# Side-chain swaps in a nanobody against a rodent interleukin family protein

The target was an interleukin family protein from Muroidea: MKAQCASRWLLGMVFVLCSVHIYSLRRCLVSVDMRLLEKSFQEIRRTLQTKDTFKNVTILSTLENLRSIKPVDVCCVTNNLLTFYRDRVFKDHQETSLEVVRRISRIANSFLHMQKTLEQCVHRQCHCSQEATNATRTIHDNYNQLEVSSAALKSLGELNIFLAWIDRNHQETSAT

The starting nanobody, numbered sequentially like the target, was: EVQLVESGGGLVQAGGSLRLSCVASGIKVSNEILAWYRQPPGNERDWVATIGQDQTLAADSVKGRFTVSRDNAKNTLYLQMNSLEPEDTATYYCWDLRRLIWGQGTLVTVSS

Modelled complex:
């Protein structure tokens, strides 16, 4: 008898499938090095945030208000925000300092890797509740209400909000 | 639809020169911020040089030896590498900083 596999086929296969589903929807990004990503952001944080003239507006506002949510919504919101940064923010910014642009591009490459990791982990099966869909739609609406380069700069400066949310919802240990 | 294709790598002796090419399609190199990166065997990718609209920036390890440029008519980014050293042995990659697209890489081997 394959003691590990046979005894786990009844409970173990069901447990593995249930664990993979739960872990895929909640813990997909545990292997991502959030410390390196946070360090990369801190290198440019002051530069981005001191240029932001719209300090009374928060593009990622609904992300701060999301409570602990079901694992399926965490996957959906994470994927939608990675797409938002990939397709809008990183392409729309108008930074002219080549050193700043290079550091932004490093962060963007990390997000591409994170998104690929998430997609492989969940087998492209992220589903959104209406509440999660509305939250991400509001982020797009906030973005669209500003001039595009200002919105991009502001969204880059708000990366601390998104990174903290990922850490809280995808990692076992809340690192600061 | 956007593609970056590197070429021009090969074997060269120390002290020699080599010019790498990165041919773009789906974008105009004149409108982009582009960079060269390199990955030495068994190591992480290291930044080499970046070209923007009006300026270039190069890593300290290659300043004075490597020059990044572009030819808008050929839609091509270049890396001219002079005074090559064995430590320059790496796979060289072209990178579009805003579109986040890598080329496939071209291998440069510098023999002593």

All structures and binding effects here were computed rather than measured, and may be mistaken.

## Candidate 1

The predicted binding call for threonine 56 to asparagine with arginine 98 to leucine was a large loss. In the binder's CDR3, Arg98 had hydrogen-bonded to the backbone of target His93 and Glu95, while Thr56 in CDR2 only grazed target Leu98. A leucine side chain cannot make those bonds, but no reliable pose emerged, and the pair alone could not apportion blame.

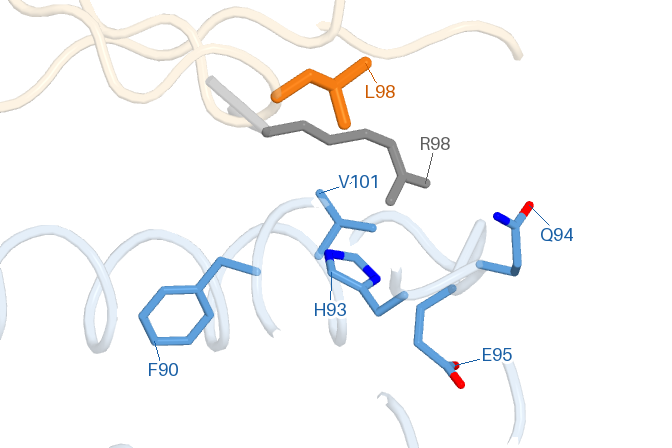
Arginine 98 to leucine near target His93 and Glu95, with the old side chain gray, the new orange and the target blue. Here and below, any dashes link polar atoms that lie close in one sampled model; some don't hold up in repeat predictions, and the text doesn't count them.

## Candidate 2

Predicted affinity for threonine 56 to leucine was compromised. The threonine's marginal contact with target Leu98 did not explain this, and the variant could not be placed with confidence.

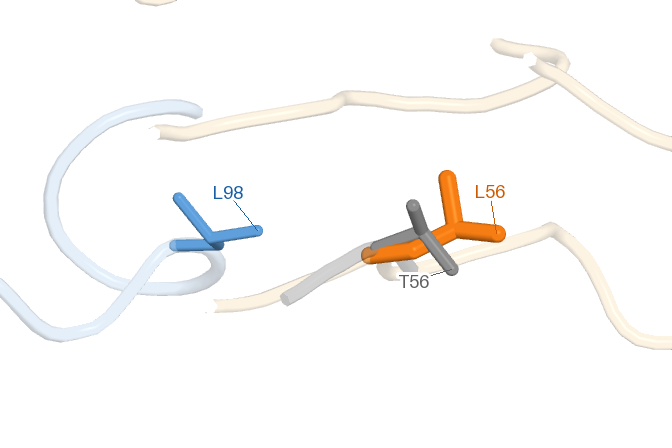
Threonine 56 to leucine, overlaid on the earlier pose beside target Leu98.

## Candidate 3

For glutamine 55 to methionine, the predicted outcome was a loss of affinity. This CDR2 glutamine had lain against target Leu98 and hydrogen-bonded to the backbone of target Thr96. Methionine offers similar length without the amide, so polarity may have mattered, although the new pose was uncertain.

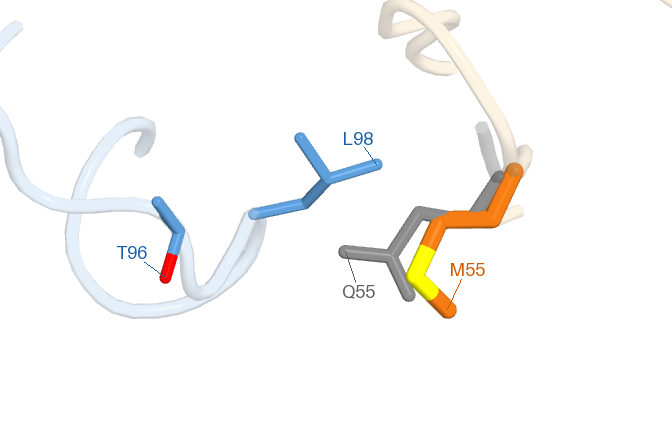
Glutamine 55 to methionine, overlaid on the earlier pose beside target Thr96 and Leu98.

## Candidate 4

Introduced into this binder, leucine 100 to arginine was a large setback for predicted binding. The CDR3 leucine had nestled against target Phe90, Ala108 and Leu112. No convincing complex formed, probably because a charged group suited that hydrophobic patch poorly.

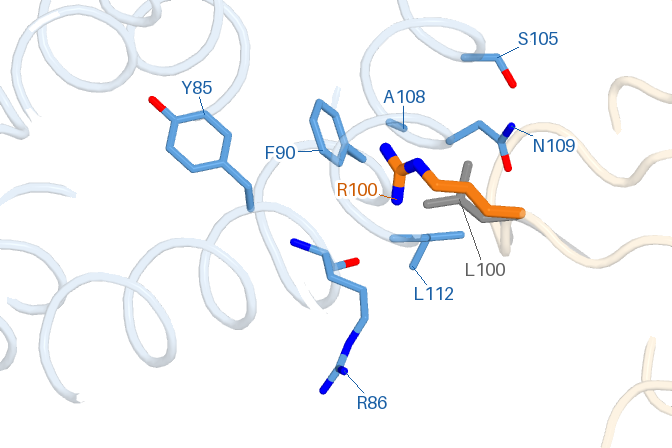
Leucine 100 to arginine, overlaid on the earlier pose near target Arg86, Phe90, Ala108 and Leu112.

## Candidate 5

The computed binding call for threonine 50 to serine was essentially no change. The CDR2 threonine had brushed target Leu98 and Arg102; serine brushed only the former. Binder Trp95 also lost its hydrogen bond to target Ser105, apparently at little cost. The starting design remained the incumbent.

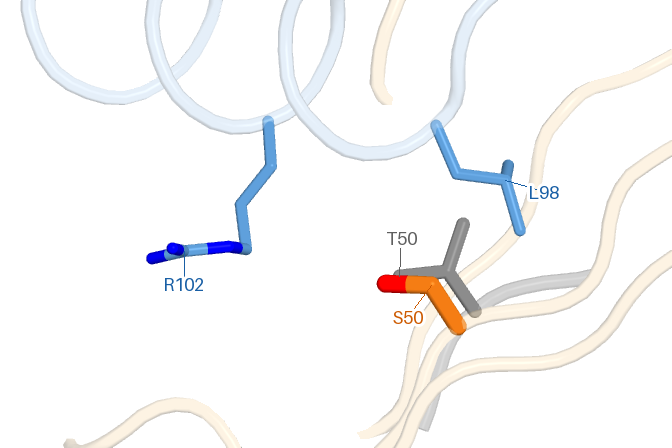
Threonine 50 to serine beside target Leu98 and Arg102.

## Candidate 6

Modelled affinity for threonine 56 to proline with leucine 100 to isoleucine was severely compromised. Proline may have distorted CDR2 near target Leu98, or isoleucine may have fitted differently against target Phe90, Ala108 and Leu112. With two swaps and no trustworthy pose, the cause stayed open.

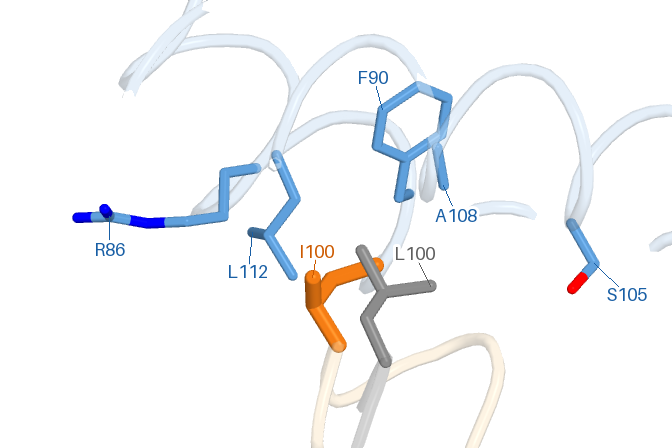
Leucine 100 to isoleucine among target Phe90, Ala108 and Leu112.

## Candidate 7

For leucine 100 to methionine, the prediction was about the same affinity. Flexible and hydrophobic, methionine kept the contacts with target Phe90, Ala108 and Leu112 and also reached Arg86. Elsewhere, binder Gln55 slipped off target Leu98. The swap was not carried forward.

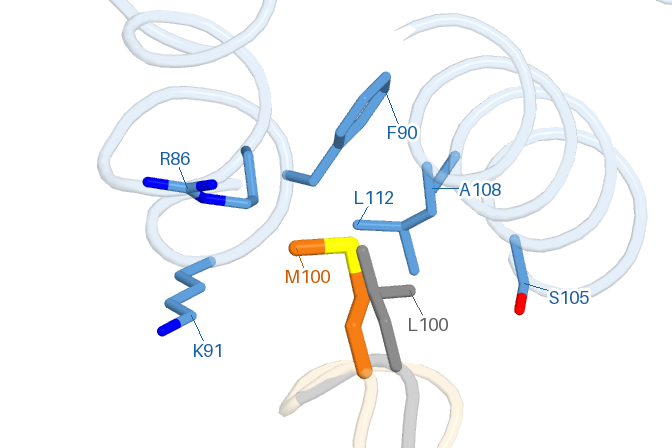
Leucine 100 to methionine among target Arg86, Phe90, Ala108 and Leu112.

## Candidate 8

Introduced into CDR1, isoleucine 33 to valine was a setback for predicted binding. The isoleucine had rested on target Val101. Removing a carbon plausibly loosened that hydrophobic fit, though there was no dependable pose to confirm it.

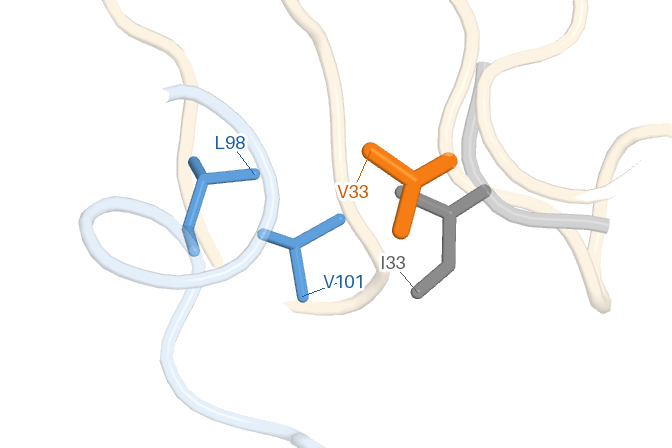
Isoleucine 33 to valine near target Leu98 and Val101.

## Candidate 9

The predicted call for leucine 57 to proline with leucine 97 to serine was a large loss of binding. Binder Leu57 had covered target Leu98 and Glu99, and binder Leu97 had met Val101 and Ser105 further along that helical stretch. Both swaps removed hydrophobic bulk, perhaps explaining why the binder found no settled position.

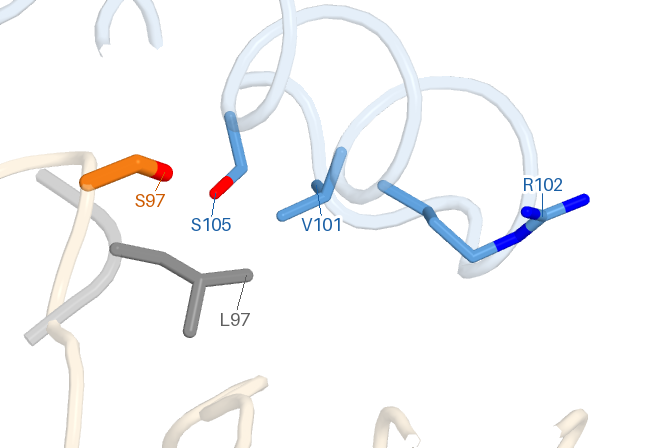
Leucine 97 to serine near target Val101, Arg102 and Ser105.

## Candidate 10

Expected affinity for glutamine 55 to arginine with leucine 100 to isoleucine was compromised. The swaps altered the binder's partners for both the target Thr96 backbone and the Phe90 patch, leaving the pose unresolved. The loss was milder than when the same isoleucine accompanied Pro56, but isoleucine's own effect was not isolated.

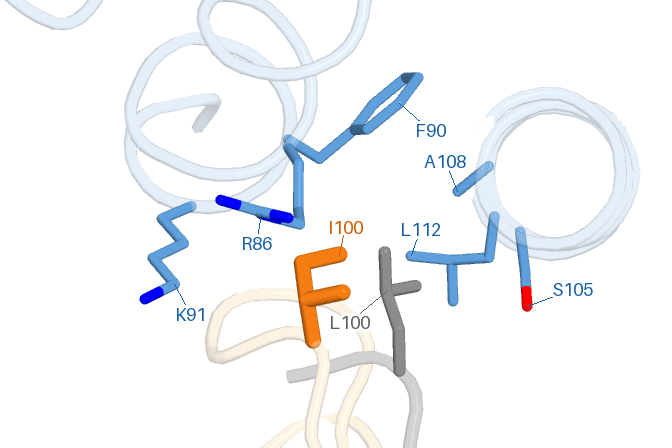
Leucine 100 to isoleucine near target Arg86, Phe90, Ala108 and Leu112.

## Candidate 11

For leucine 100 to phenylalanine, the predicted outcome was a loss of affinity. No reliable pose replaced leucine's contacts with target Phe90, Ala108 and Leu112. Since methionine had been tolerated, the rigid ring was probably too bulky, despite being hydrophobic.

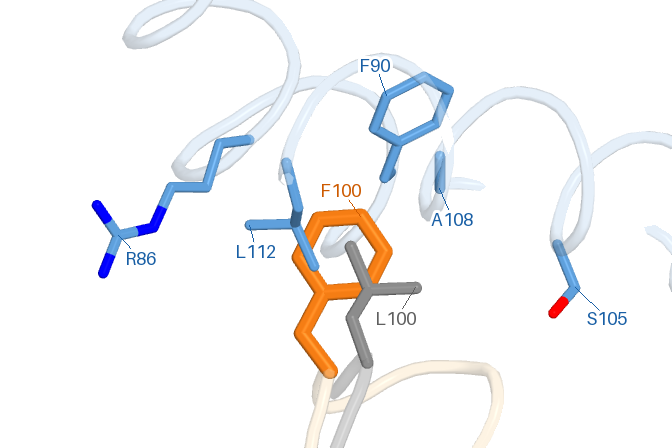
Leucine 100 to phenylalanine among target Phe90, Ala108 and Leu112.

## Candidate 12

Introduced alone, leucine 57 to proline was a large setback for modelled binding, so this swap sufficed for a loss like that of candidate 9. The complex was poorly defined. Proline likely gave up the packing against target Leu98 and Glu99, strained the CDR2 backbone, or both.

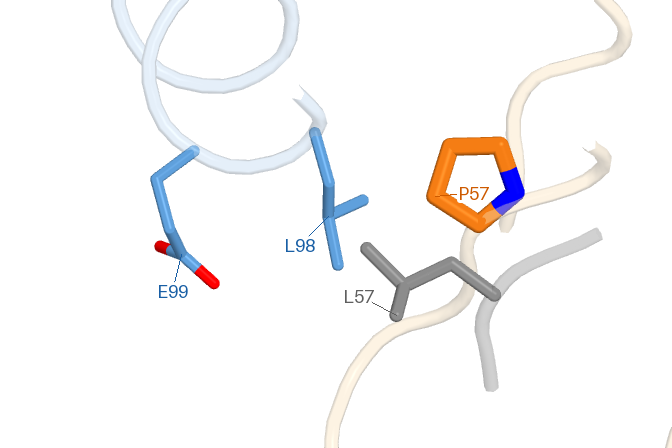
Leucine 57 to proline beside target Leu98 and Glu99.

## Candidate 13

The computed binding call for arginine 98 to leucine alone was a loss. The pose was uncertain, but the likely cost was arginine's hydrogen bonding to the target loop at His93 and Glu95. Candidate 1 had fared worse, suggesting that its Asn56 added damage.

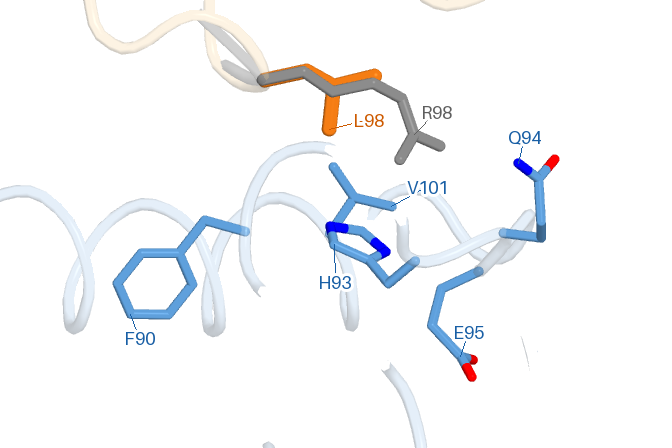
Arginine 98 to leucine beside target His93, Gln94 and Glu95.

## Candidate 14

Predicted affinity for isoleucine 33 to leucine with arginine 98 to asparagine was severely compromised. Leucine changed the shape offered to target Val101, while asparagine, though polar, may have been too short to reach the target His93 and Glu95 backbone. No credible pose emerged, neither swap could be singled out, and the starting design remained the incumbent.

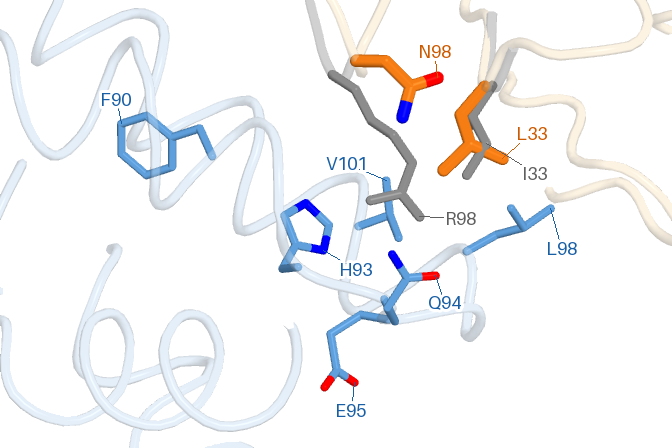
Arginine 98 to asparagine and isoleucine 33 to leucine near target His93, Glu95 and Val101.

## Candidate 15

For serine 30 to glutamate with arginine 99 to glutamine, the predicted outcome was a gain of affinity. Binder position 30 in CDR1 had no persistent target contact before or after, and position 99 in CDR3 only skimmed target Lys91. Binder Leu100 even lost touch with target Leu112, so the contacts did not explain the gain.

Both swaps lowered the binder's net charge, which might have suited a target surface bearing Arg86, Lys91 and Arg102. Neither could be credited alone, and both passed into the new incumbent.

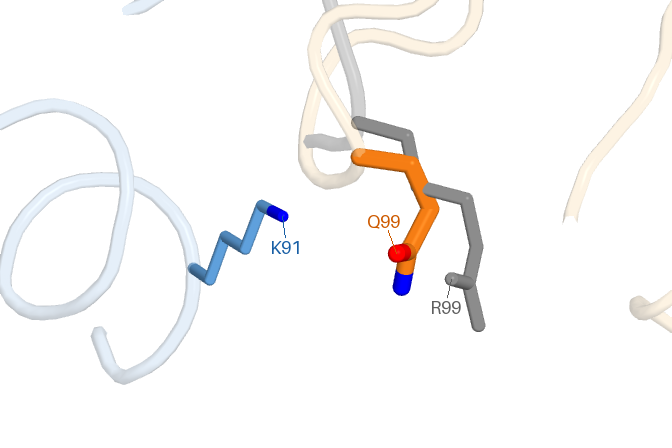
Arginine 99 to glutamine beside target Lys91.

## Candidate 16

Introduced into that incumbent, leucine 100 to valine was an improvement for predicted binding. Valine kept leucine's contacts with target Arg86, Phe90 and Ala108 and recovered Leu112. Binder Trp95 gained packing against target Ser105 and Asn109, while losing its Ser105 hydrogen bond and its Leu112 contact. The more compact side chain may have let CDR3 settle better against the helices. Val100 was kept.

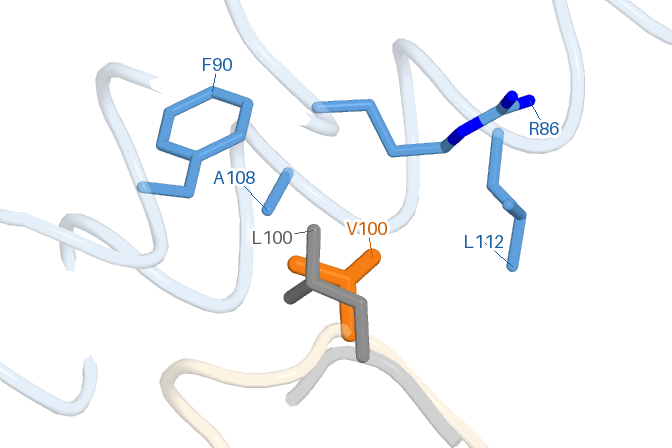
Leucine 100 to valine among target Arg86, Phe90, Ala108 and Leu112.

## Candidate 17

The predicted binding call for glycine 52 to leucine was a large gain. The CDR2 glycine had scarcely reached target Leu98, whereas leucine pressed against both Thr96 and Leu98, probably filling unused space with nonpolar surface.

Elsewhere, binder Trp95 regained its hydrogen bond to target Ser105 and met Ala108, and binder Leu97 exchanged target Arg102 for Ile104. Binder Ile33 lost its packing against target Leu98, as did binder Arg98 against target His93. Leu52 joined the incumbent.

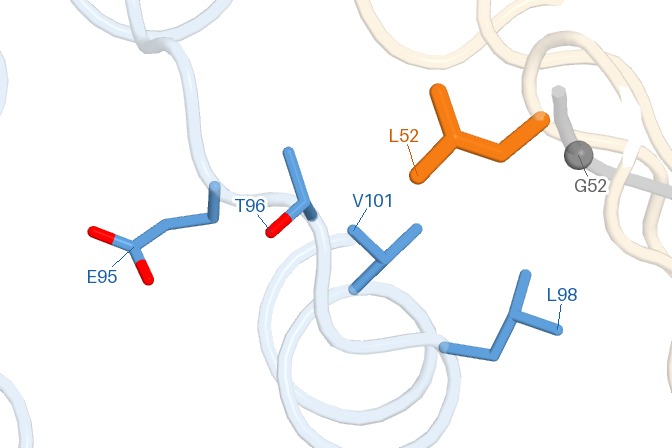
Glycine 52 to leucine beside target Thr96 and Leu98.

## The final design and what the target favored

The best design carried Glu30, Leu52, Gln99 and Val100. It had a confidently modelled interface and was predicted to bind far better than the start.

Its sequence was: EVQLVESGGGLVQAGGSLRLSCVASGIKVENEILAWYRQPPGNERDWVATILQDQTLAADSVKGRFTVSRDNAKNTLYLQMNSLEPEDTATYYCWDLRQVIWGQGTLVTVSS

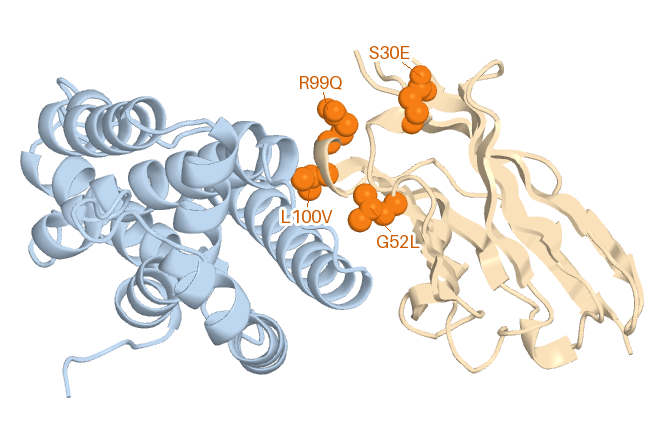
The final complex, with the target pale blue, the binder pale orange and the changed side chains as orange spheres.

The predictions favored aliphatic side chains at two target patches. Around target Leu98 and Val101, these were binder Leu52, Leu57, Ile33 and Leu97, although the last was never tested alone. Against target Phe90, Ala108 and Leu112, binder position 100 did best with compact valine and tolerated leucine or methionine.

They also favored arginine at binder position 98, which finally bonded to the backbone of target Lys91 and His93, and glutamine at 55, although its Thr96 bond was absent from the final model. Binder Trp47, Trp95 and Trp102, never varied, contacted target Arg102, Ser105 and Asn109 respectively. Less positive charge at the binder's rim may have helped.

The predictions disfavored arginine or phenylalanine at binder position 100, proline at 57, valine at 33, methionine at 55, and leucine at 56 or 98.